# Side chains at the interface of a minibinder and a glycosylase-like protein

Our target is a uracil-DNA glycosylase-like domain-containing protein from the Terrabacteria group.

Here is its sequence: MKSKTEKLCHPLMPVWNEASKILILGTFPSVKSRETAFYYGNPRNRFWEVLAALLREPCPQEVSQKKEFLLKHGIAVFDVLKSCEIKGSSDASIRKPEPNDFSEIFRAAKIRAVFTNGKKAYEYYTRYCLADTGRESVCLPSTSPANAAVSLEKLIAAWTVVLQALQEK

And here is our starting minibinder: SEEAKRKAFLKIFRGLTEEEKQAVLEGRRAAKKTPEARREFLASFRRLAERVAAENGFSEETVELAVELMYDGLVSYMTPAELAAR

Predicted complex (target, then binder):
Amino acid sequence: MKSKTEKLCHPLMPVWNEASKILILGTFPSVKSRETAFYYGNPRNRFWEVLAALLREPCPQEVSQKKEFLLKHGIAVFDVLKSCEIKGSSDASIRKPEPNDFSEIFRAAKIRAVFTNGKKAYEYYTRYCLADTGRESVCLPSTSPANAAVSLEKLIAAWTVVLQALQEK
Amino acid sequence: SEEAKRKAFLKIFRGLTEEEKQAVLEGRRAAKKTPEARREFLASFRRLAERVAAENGFSEETVELAVELMYDGLVSYMTPAELAAR
């Protein structure tokens, strides 16, 4: 089977607990993330580097370290889409999007801010999720390798609003 | 545009009481079940939006855009057959 459109359901549990302070949403997990069974699993995705730089910590490597890193800093991670038709990891190929339900997270944790990782996640969140949650999202430049034209330094600078939200009283 | 709908929705939603916000969010989830529940919910939300708009000097366009965002999120991922059955 060559790269063809597939109907997929989101295979990962969200990472969060009652102490989570912010929620970061991608669109749908990449092929590599689905293969490694954890968020932002493509080594060329800069998500972990960006967060590690912001928080002045070593970049986590193993899934358990990544999970612990998120939870200890009050960072919840999930994606906008519960299911869709998609070709590979191409957000542009997405058809028939069905959104996730965030109500359990919002009821159990005091989420201060919602961030969307990339324009496509922001657009899907606005269209399908905003009326369910009543919470606007802040669109961040994507950490995906598809956005490699943005330097790491510029990406970290743009993501500083994440740190600011974590530090609010 | 979607940005305009987002802004309009947020203006309306922020003008609701906390009880009304909770009722709208819960009612919207139920509205996904049947066309009748959807119609009733949208009419109810429109009435709230009209009150908020009147209280805050928002335009009729703001009300329409907020209701459109609410509708789009309820139905935009359904096929016509799914929509007719629900």
């Amino acid at each position: 089977m060559k790269s063809k459109t597939e109907k997929l359901c989101h295979p990962l549990m969200p990472v969060w607990n009652e102490a989570s302070k912010i929620l970061i949403l991608g669109t749908f997990p990449s092929v590599k993330s689905r293969e490694t069974a954890f968020y932002y699993g493509n080594p060329r995705n800069r998500f972990w580097e960006v967060l590690a730089a912001l928080l002045r910590e070593p970049c986590p490597q193993e899934v358990s370290q990544k999970k612990e890193f998120l939870l200890k800093h009050g960072i919840a991670v999930f994606d906008v889409l519960k299911s869709c038709e998609i070709k590979g990891s191409s957000d542009a190929s997405i058809r028939k999007p069905e959104p996730n339900d965030f109500s359990e997270i919002f009821r159990a944790a005091k989420i201060r801010a919602v961030f969307t990782n990339g324009k496509k996640a922001y657009e899907y969140y606005t269209r399908y999720c905003l009326a369910d949650t009543g919470r606007e999202s802040v669109c961040l430049p994507s950490t995906s390798p598809a956005n490699a034209a943005v330097s790491l330094e510029k990406l970290i600078a743009a993501w500083t609003v994440v740190l600011q939200a974590l530090q609010e009283k | 545009s979607e940005e305009a709908k987002r802004k309009a929705f947020l203006k309306i939603f922020r003008g609701l009481t906390e009880e009304e916000k909770q009722a709208v969010l819960e009612g919207r989830r139920a509205a996904k079940k049947t066309p009748e529940a959807r119609r009733e919910f949208l009419a109810s939300f429109r009435r709230l939006a009209e009150r908020v708009a009147a209280e805050n000097g928002f335009s009729e366009e703001t009300v329409e855009l907020a209701v459109e965002l609410m509708y789009d999120g309820l139905v935009s991922y359904m096929t016509p057959a799914e929509l007719a059955a629900r």

Every structure and outcome we discuss reflects a computed prediction of the interface, and none is a laboratory measurement.

## 1. Tyr77 to Phe

We begin on the binder's fourth helix, changing Tyr77, which rests against the target's Pro99, to Phe. Predicted binding is about the same, so the starting design remains the running best. Phe77 has no consistent contact with the target, which suggests that neither the hydroxyl nor the contact with Pro99 contributes much.

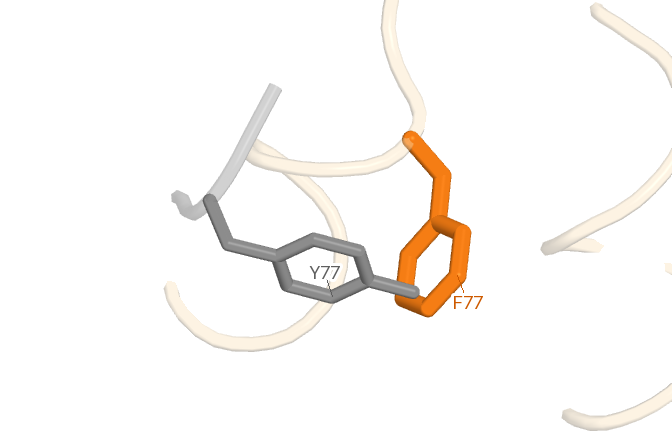
Tyr77 to Phe, with the old binder laid onto the new pose: the old side chain is gray, the new one orange, and target residues, blue in close-ups, are too distant to appear here. In every panel, a dashed line is a polar contact in that particular model; the discussion ignores those that don't recur across predictions.

## 2. Arg28 to Lys

On the binder's second helix, Arg28 lies against the target's Ala131 and Asp132 and forms a salt bridge with the aspartate. Mutating it to Lys is predicted to give a looser binder than the running best. The mutant cannot be placed reliably on the target. Since lysine keeps the charge, we can infer that arginine's reach or its flat, hydrogen-bonding guanidinium group matters too.

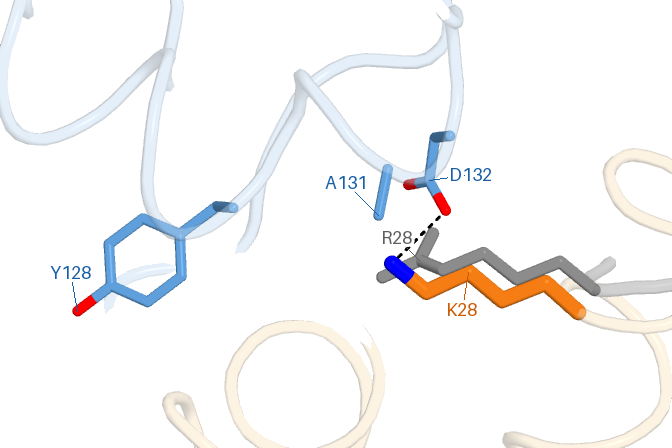
Arg28 to Lys, beside the target's Tyr128, Ala131 and Asp132.

## 3. Arg28 to Pro

Now the same binder arginine, partner of the target's Asp132, becomes Pro. The computed outcome for engagement of the target is a large loss. We have no trustworthy pose to inspect, but proline cannot form the salt bridge, and without a backbone amide hydrogen it may also disrupt helix 2.

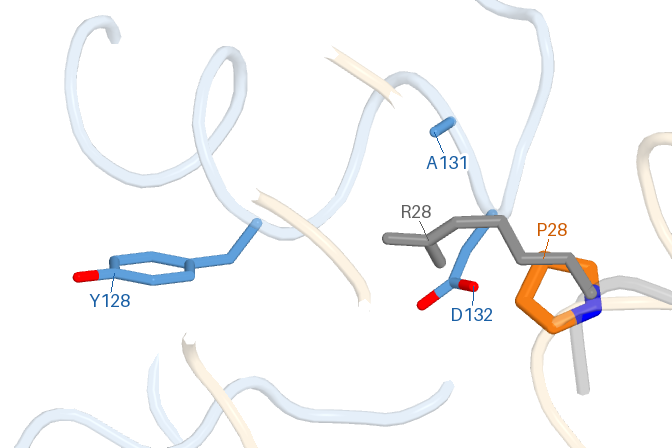
Arg28 to Pro, laid onto the earlier pose, with the target's Tyr128, Ala131 and Asp132.

## 4. Phe9 to Tyr

Turn to the binder's first helix, where Phe9 nestles against the target's Leu130 and Ala131, and make it Tyr. This mutant is expected to bind far less avidly than the running best. Its position on the target is uncertain. The only addition is a hydroxyl, so a likely cause is the cost of burying a polar group in nonpolar surroundings.

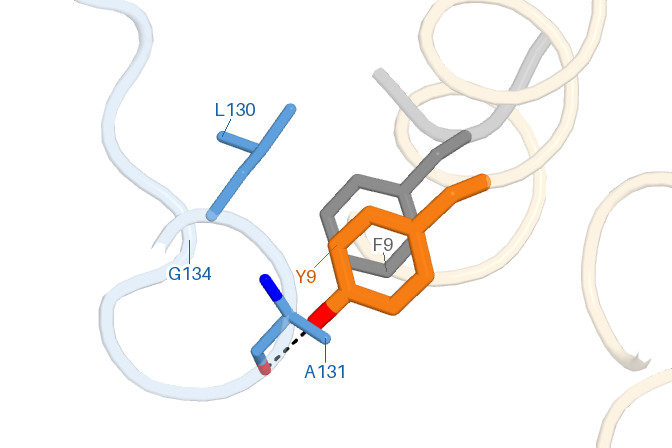
Phe9 to Tyr, near the target's Leu130, Ala131 and Gly134.

## 5. Gly73 to Asp

Here the change is Gly73 to Asp, at a spot on binder helix 4 that just grazes the target's Arg127. The predicted outcome for binding is a steep decline. No dependable pose emerges. Glycine may let the helix approach the target closely, leaving no room for a larger, charged residue.

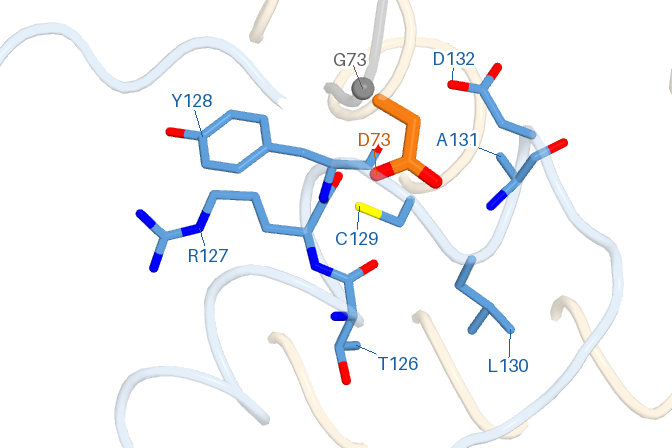
Gly73 to Asp, laid onto the earlier pose, facing the target's Thr126 through Asp132.

## 6. Met70 to Trp

A turn away on that binder helix, Met70 touches the target's Ala131. Replacing it with Trp makes a much looser binder in the prediction. The new contacts are unresolved, but a rigid indole plausibly cannot fit where a slender, flexible methionine does.

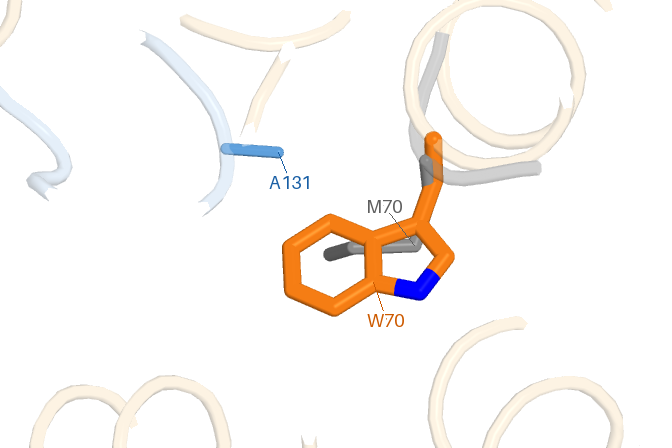
Met70 to Trp, laid onto the earlier pose, with the target's Ala131.

## 7. Arg28 to Phe

We return to the binder's Arg28, alongside the target's Ala131 and Asp132, and try Phe. The result for modelled engagement is a large loss, with no clear placement on the target. Phenylalanine suits a helix better than proline does, yet offers the aspartate no charge. Together with the milder decline for lysine, this suggests that positive charge matters here and that arginine presents it best.

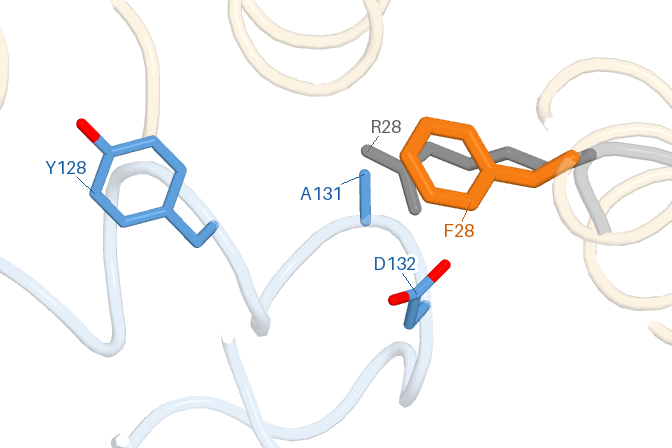
Arg28 to Phe, laid onto the earlier pose, with the target's Tyr128, Ala131 and Asp132.

## 8. Leu69 to Trp

Next, Leu69 on binder helix 4, which contacts the target's Leu130, becomes Trp. The mutant is predicted to bind less avidly than the running best, which is still the starting design. The pose is too uncertain to read. Both side chains are hydrophobic, so size or shape is the likelier problem.

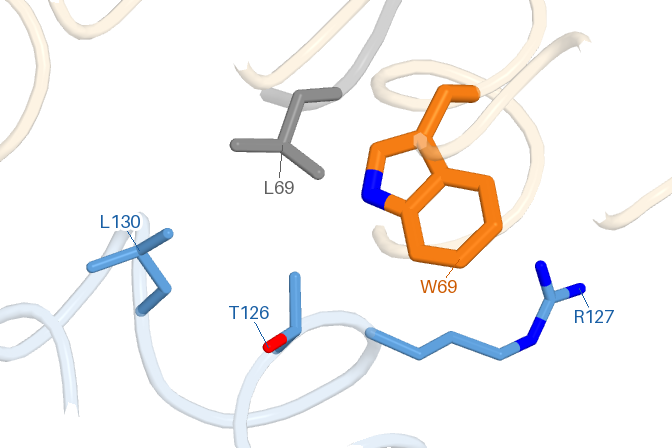
Leu69 to Trp, beside the target's Thr126, Arg127 and Leu130.

## 9. Leu25 to Arg

On binder helix 2 we change Leu25, which leans on the target's Asp132 and Thr133, to Arg. The outcome for predicted binding is an improvement, and this becomes the running best.

Arg25 donates a hydrogen bond to the backbone of the target's Asp132. Elsewhere, the binder's Asp72 comes against the target's Arg127, while the binder's Lys32 and Tyr77 lose their respective contacts with the target's Asp132 and Pro99. A long polar side chain probably suits this acidic spot better than leucine, which has nothing to offer a backbone carbonyl.

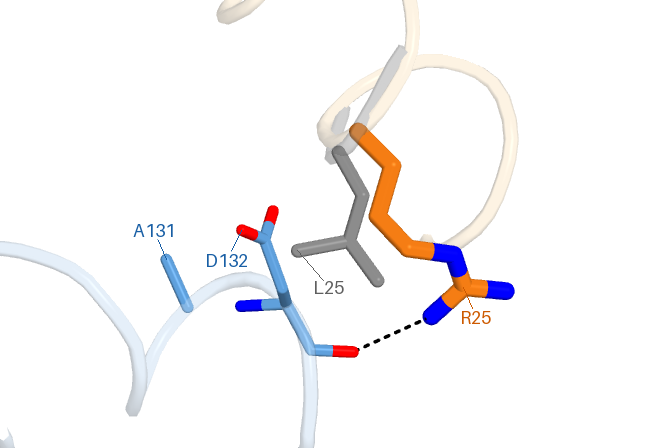
Leu25 to Arg, with the old binder laid onto the new pose, near the target's Ala131 and Asp132.

## 10. Phe13 to Tyr

With Arg25 in place, we take Phe13 on binder helix 1, which sits against the target's Gly134, and make it Tyr. The prediction is a far tighter binder than the running best, so we carry Tyr13 forward.

The ring now meets the target's Leu130, and other contacts shift. The binder's Leu10 reaches the target's Thr126, and the binder's Arg14 settles against the target's Glu136. Binder Lys32 regains its salt bridge to target Asp132. Meanwhile, the binder's Glu3 and Arg6 lose their hydrogen bonds to the target's Tyr122, and Arg6 gives up its salt bridge to Glu136. We see no hydrogen bond from the new hydroxyl to the target, so the gain may come from this broader reseating. Notice that the same substitution had the opposite effect at binder position 9.

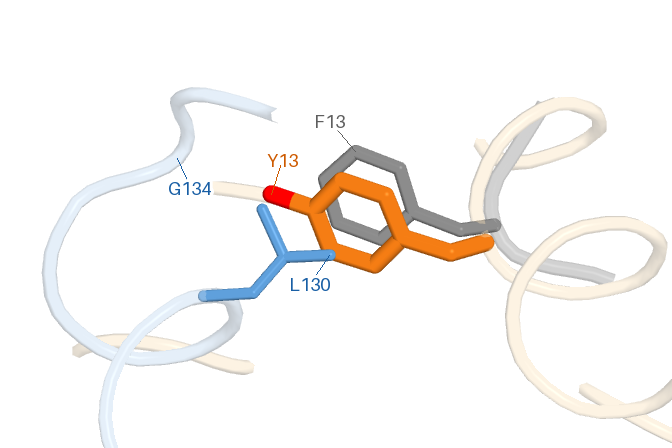
Phe13 to Tyr, with the old binder laid onto the new pose, near the target's Leu130 and Gly134.

## 11. Arg6 to Ile

In the running best, Arg6 on binder helix 1 lies along the target's Tyr122, Glu123 and Thr126, with a salt bridge to Glu123. We mutate it to Ile. The computed outcome for engagement is an improvement, and Ile6 joins the running best.

Isoleucine touches the same target residues without the salt bridge, and the binder's Glu2 gains contact with the target's Glu123. This position apparently values nonpolar packing, which a compact side chain can supply with less flexibility to lose.

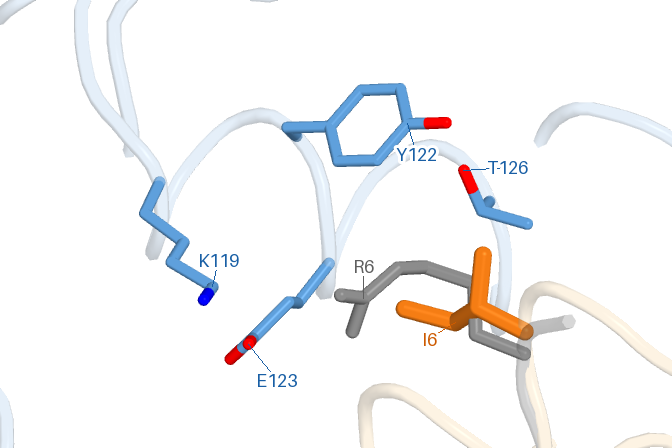
Arg6 to Ile, among the target's Lys119, Tyr122, Glu123 and Thr126.

## 12. Phe9 to Gln

The binder's Phe9, at this point touching the target's Leu130, now becomes Gln. This mutant is expected to bind much less avidly than the running best, so Phe9 stays. There is no reliable picture of the new contacts. Both tyrosine and glutamine bring polar groups, and we can infer that the site prefers a wholly nonpolar side chain, whether for meeting the target or for supporting the binder's own fold.

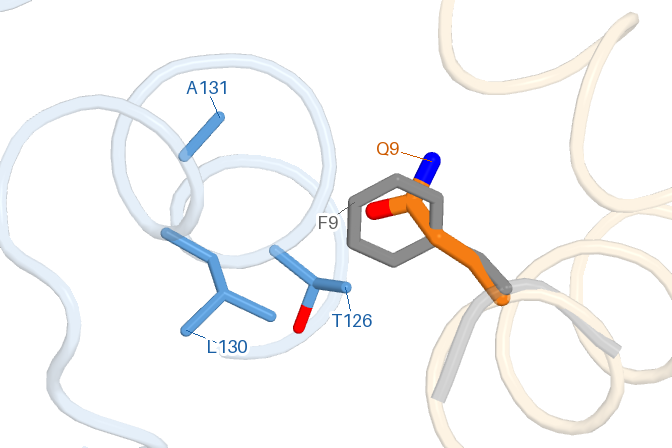
Phe9 to Gln, near the target's Thr126, Leu130 and Ala131.

## 13. Leu69 to Tyr

On binder helix 4, Leu69 now rests against the target's Arg127, and the change is to Tyr. Predicted binding declines sharply, and we keep the leucine. The mutant finds no convincing pose. With tryptophan also unfavorable, albeit in an earlier design, the space seems poorly shaped for large aromatic rings.

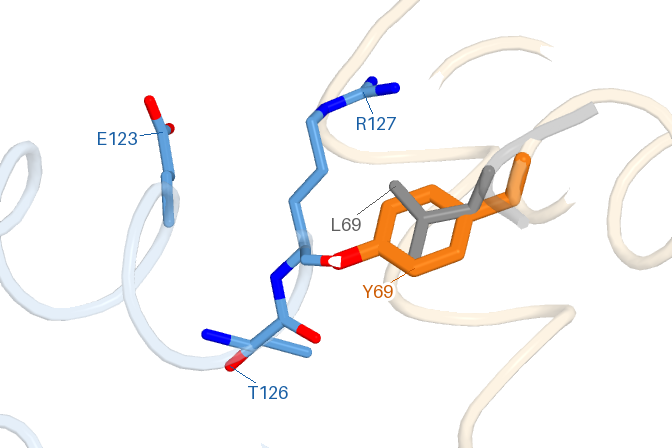
Leu69 to Tyr, beside the target's Glu123, Thr126 and Arg127.

## 14. Ser76 to Pro

Farther along binder helix 4, Ser76 only brushes the target's Pro97. Mutating it to Pro is predicted to make a tighter binder, and the mutant becomes the running best. Pro76 fits against the target's Tyr128. Proline rings often pair well with aromatic side chains, which may explain the gain, and the backbone here apparently tolerates the constraint.

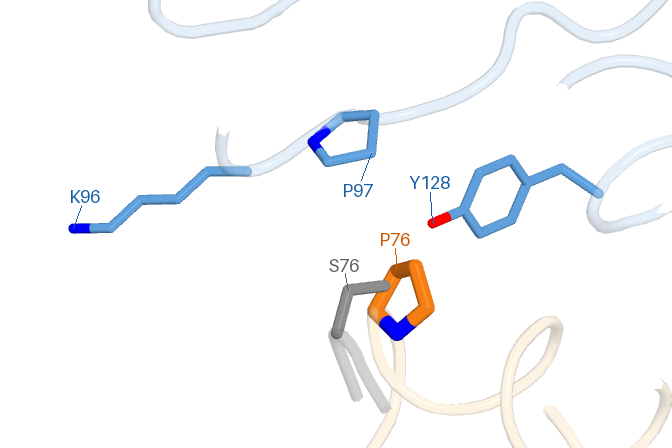
Ser76 to Pro, with the target's Lys96, Pro97 and Tyr128.

## 15. Asp72 to Pro

One turn earlier, the binder's Asp72 touches the target's Arg127, and it too becomes Pro. The outcome for modelled engagement is a large loss, so Asp72 stays.

Pro72 contacts the target's Arg127 and Tyr128, and the binder's Phe9 picks up contact with the target's Leu130. However, the binder's Glu2 and Leu10 lose touch with the target's Glu123 and Glu136, respectively, and the binder's Arg28 loses a hydrogen bond to the backbone of Tyr128. Proline here may distort helix 4 and unsettle the wider interface.

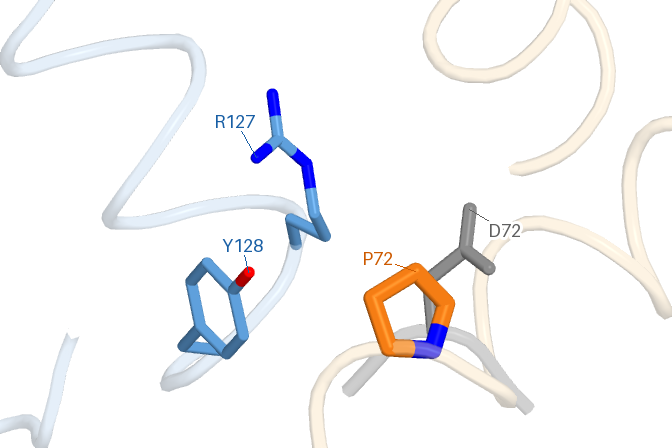
Asp72 to Pro, beside the target's Arg127 and Tyr128.

## 16. Glu2 to Asp

At the start of binder helix 1, Glu2 touches the target's Glu123 and forms a salt bridge with its Arg127. We shorten it to Asp. The mutant is predicted to bind about as avidly as the running best, and we keep Glu2. Asp2 preserves the salt bridge while sitting near the like charge of Glu123. Either acid seems able to serve, with any repulsion costing little overall.

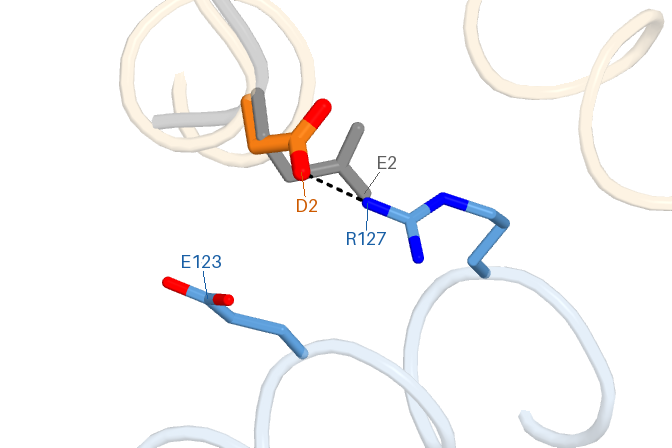
Glu2 to Asp, with the target's Glu123 and Arg127.

## What this target wants from a binder

The best design overall combines Leu25 to Arg, Phe13 to Tyr, Arg6 to Ile and Ser76 to Pro. It is predicted to bind far better than the starting design, and its interface is modelled with confidence.

Here is its sequence: SEEAKIKAFLKIYRGLTEEEKQAVREGRRAAKKTPEARREFLASFRRLAERVAAENGFSEETVELAVELMYDGLVPYMTPAELAAR

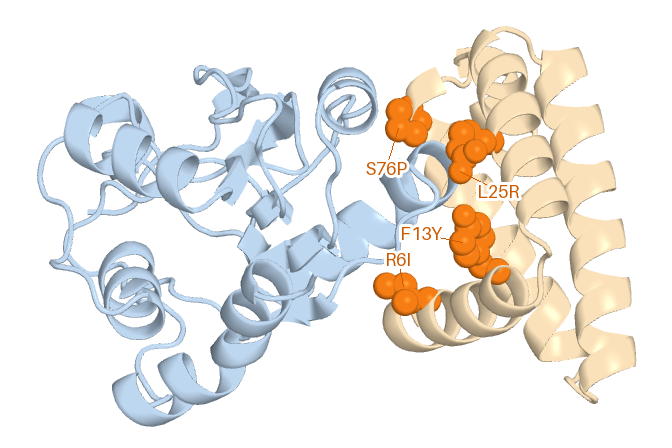
The whole final complex, with the target pale blue, the binder pale orange and the side chains that differ from the start as orange spheres.

The predictions favor a binder that covers the target's helical stretch from Tyr122 to Ala131 with closely fitted, largely nonpolar side chains. On binder helix 1, that means isoleucine at 6, phenylalanine at 9 and tyrosine at 13, although Phe9 has no steady target contact in the final model and may act partly through the fold. On helix 4, it means leucine at 69, methionine at 70, glycine at 73, and proline at 76 against the target's Tyr128.

Around that patch, the predictions favor complementary charge. The target's Asp132 is met by the binder's Arg25, Arg28 and Lys32, with arginine preferred over every alternative tried at 28. The binder's Arg14 pairs with the target's Glu136, and acids at binder positions 2 and 3 pair with the target's Arg127 and Lys119.

On the binder, the predictions argue against polar groups at 9, large aromatics at 69 or 70, aspartate at 73, and proline at 28 or 72. So judge a side chain by its surroundings: an added hydroxyl or a proline can be favored at one position and strongly disfavored a single helical turn away.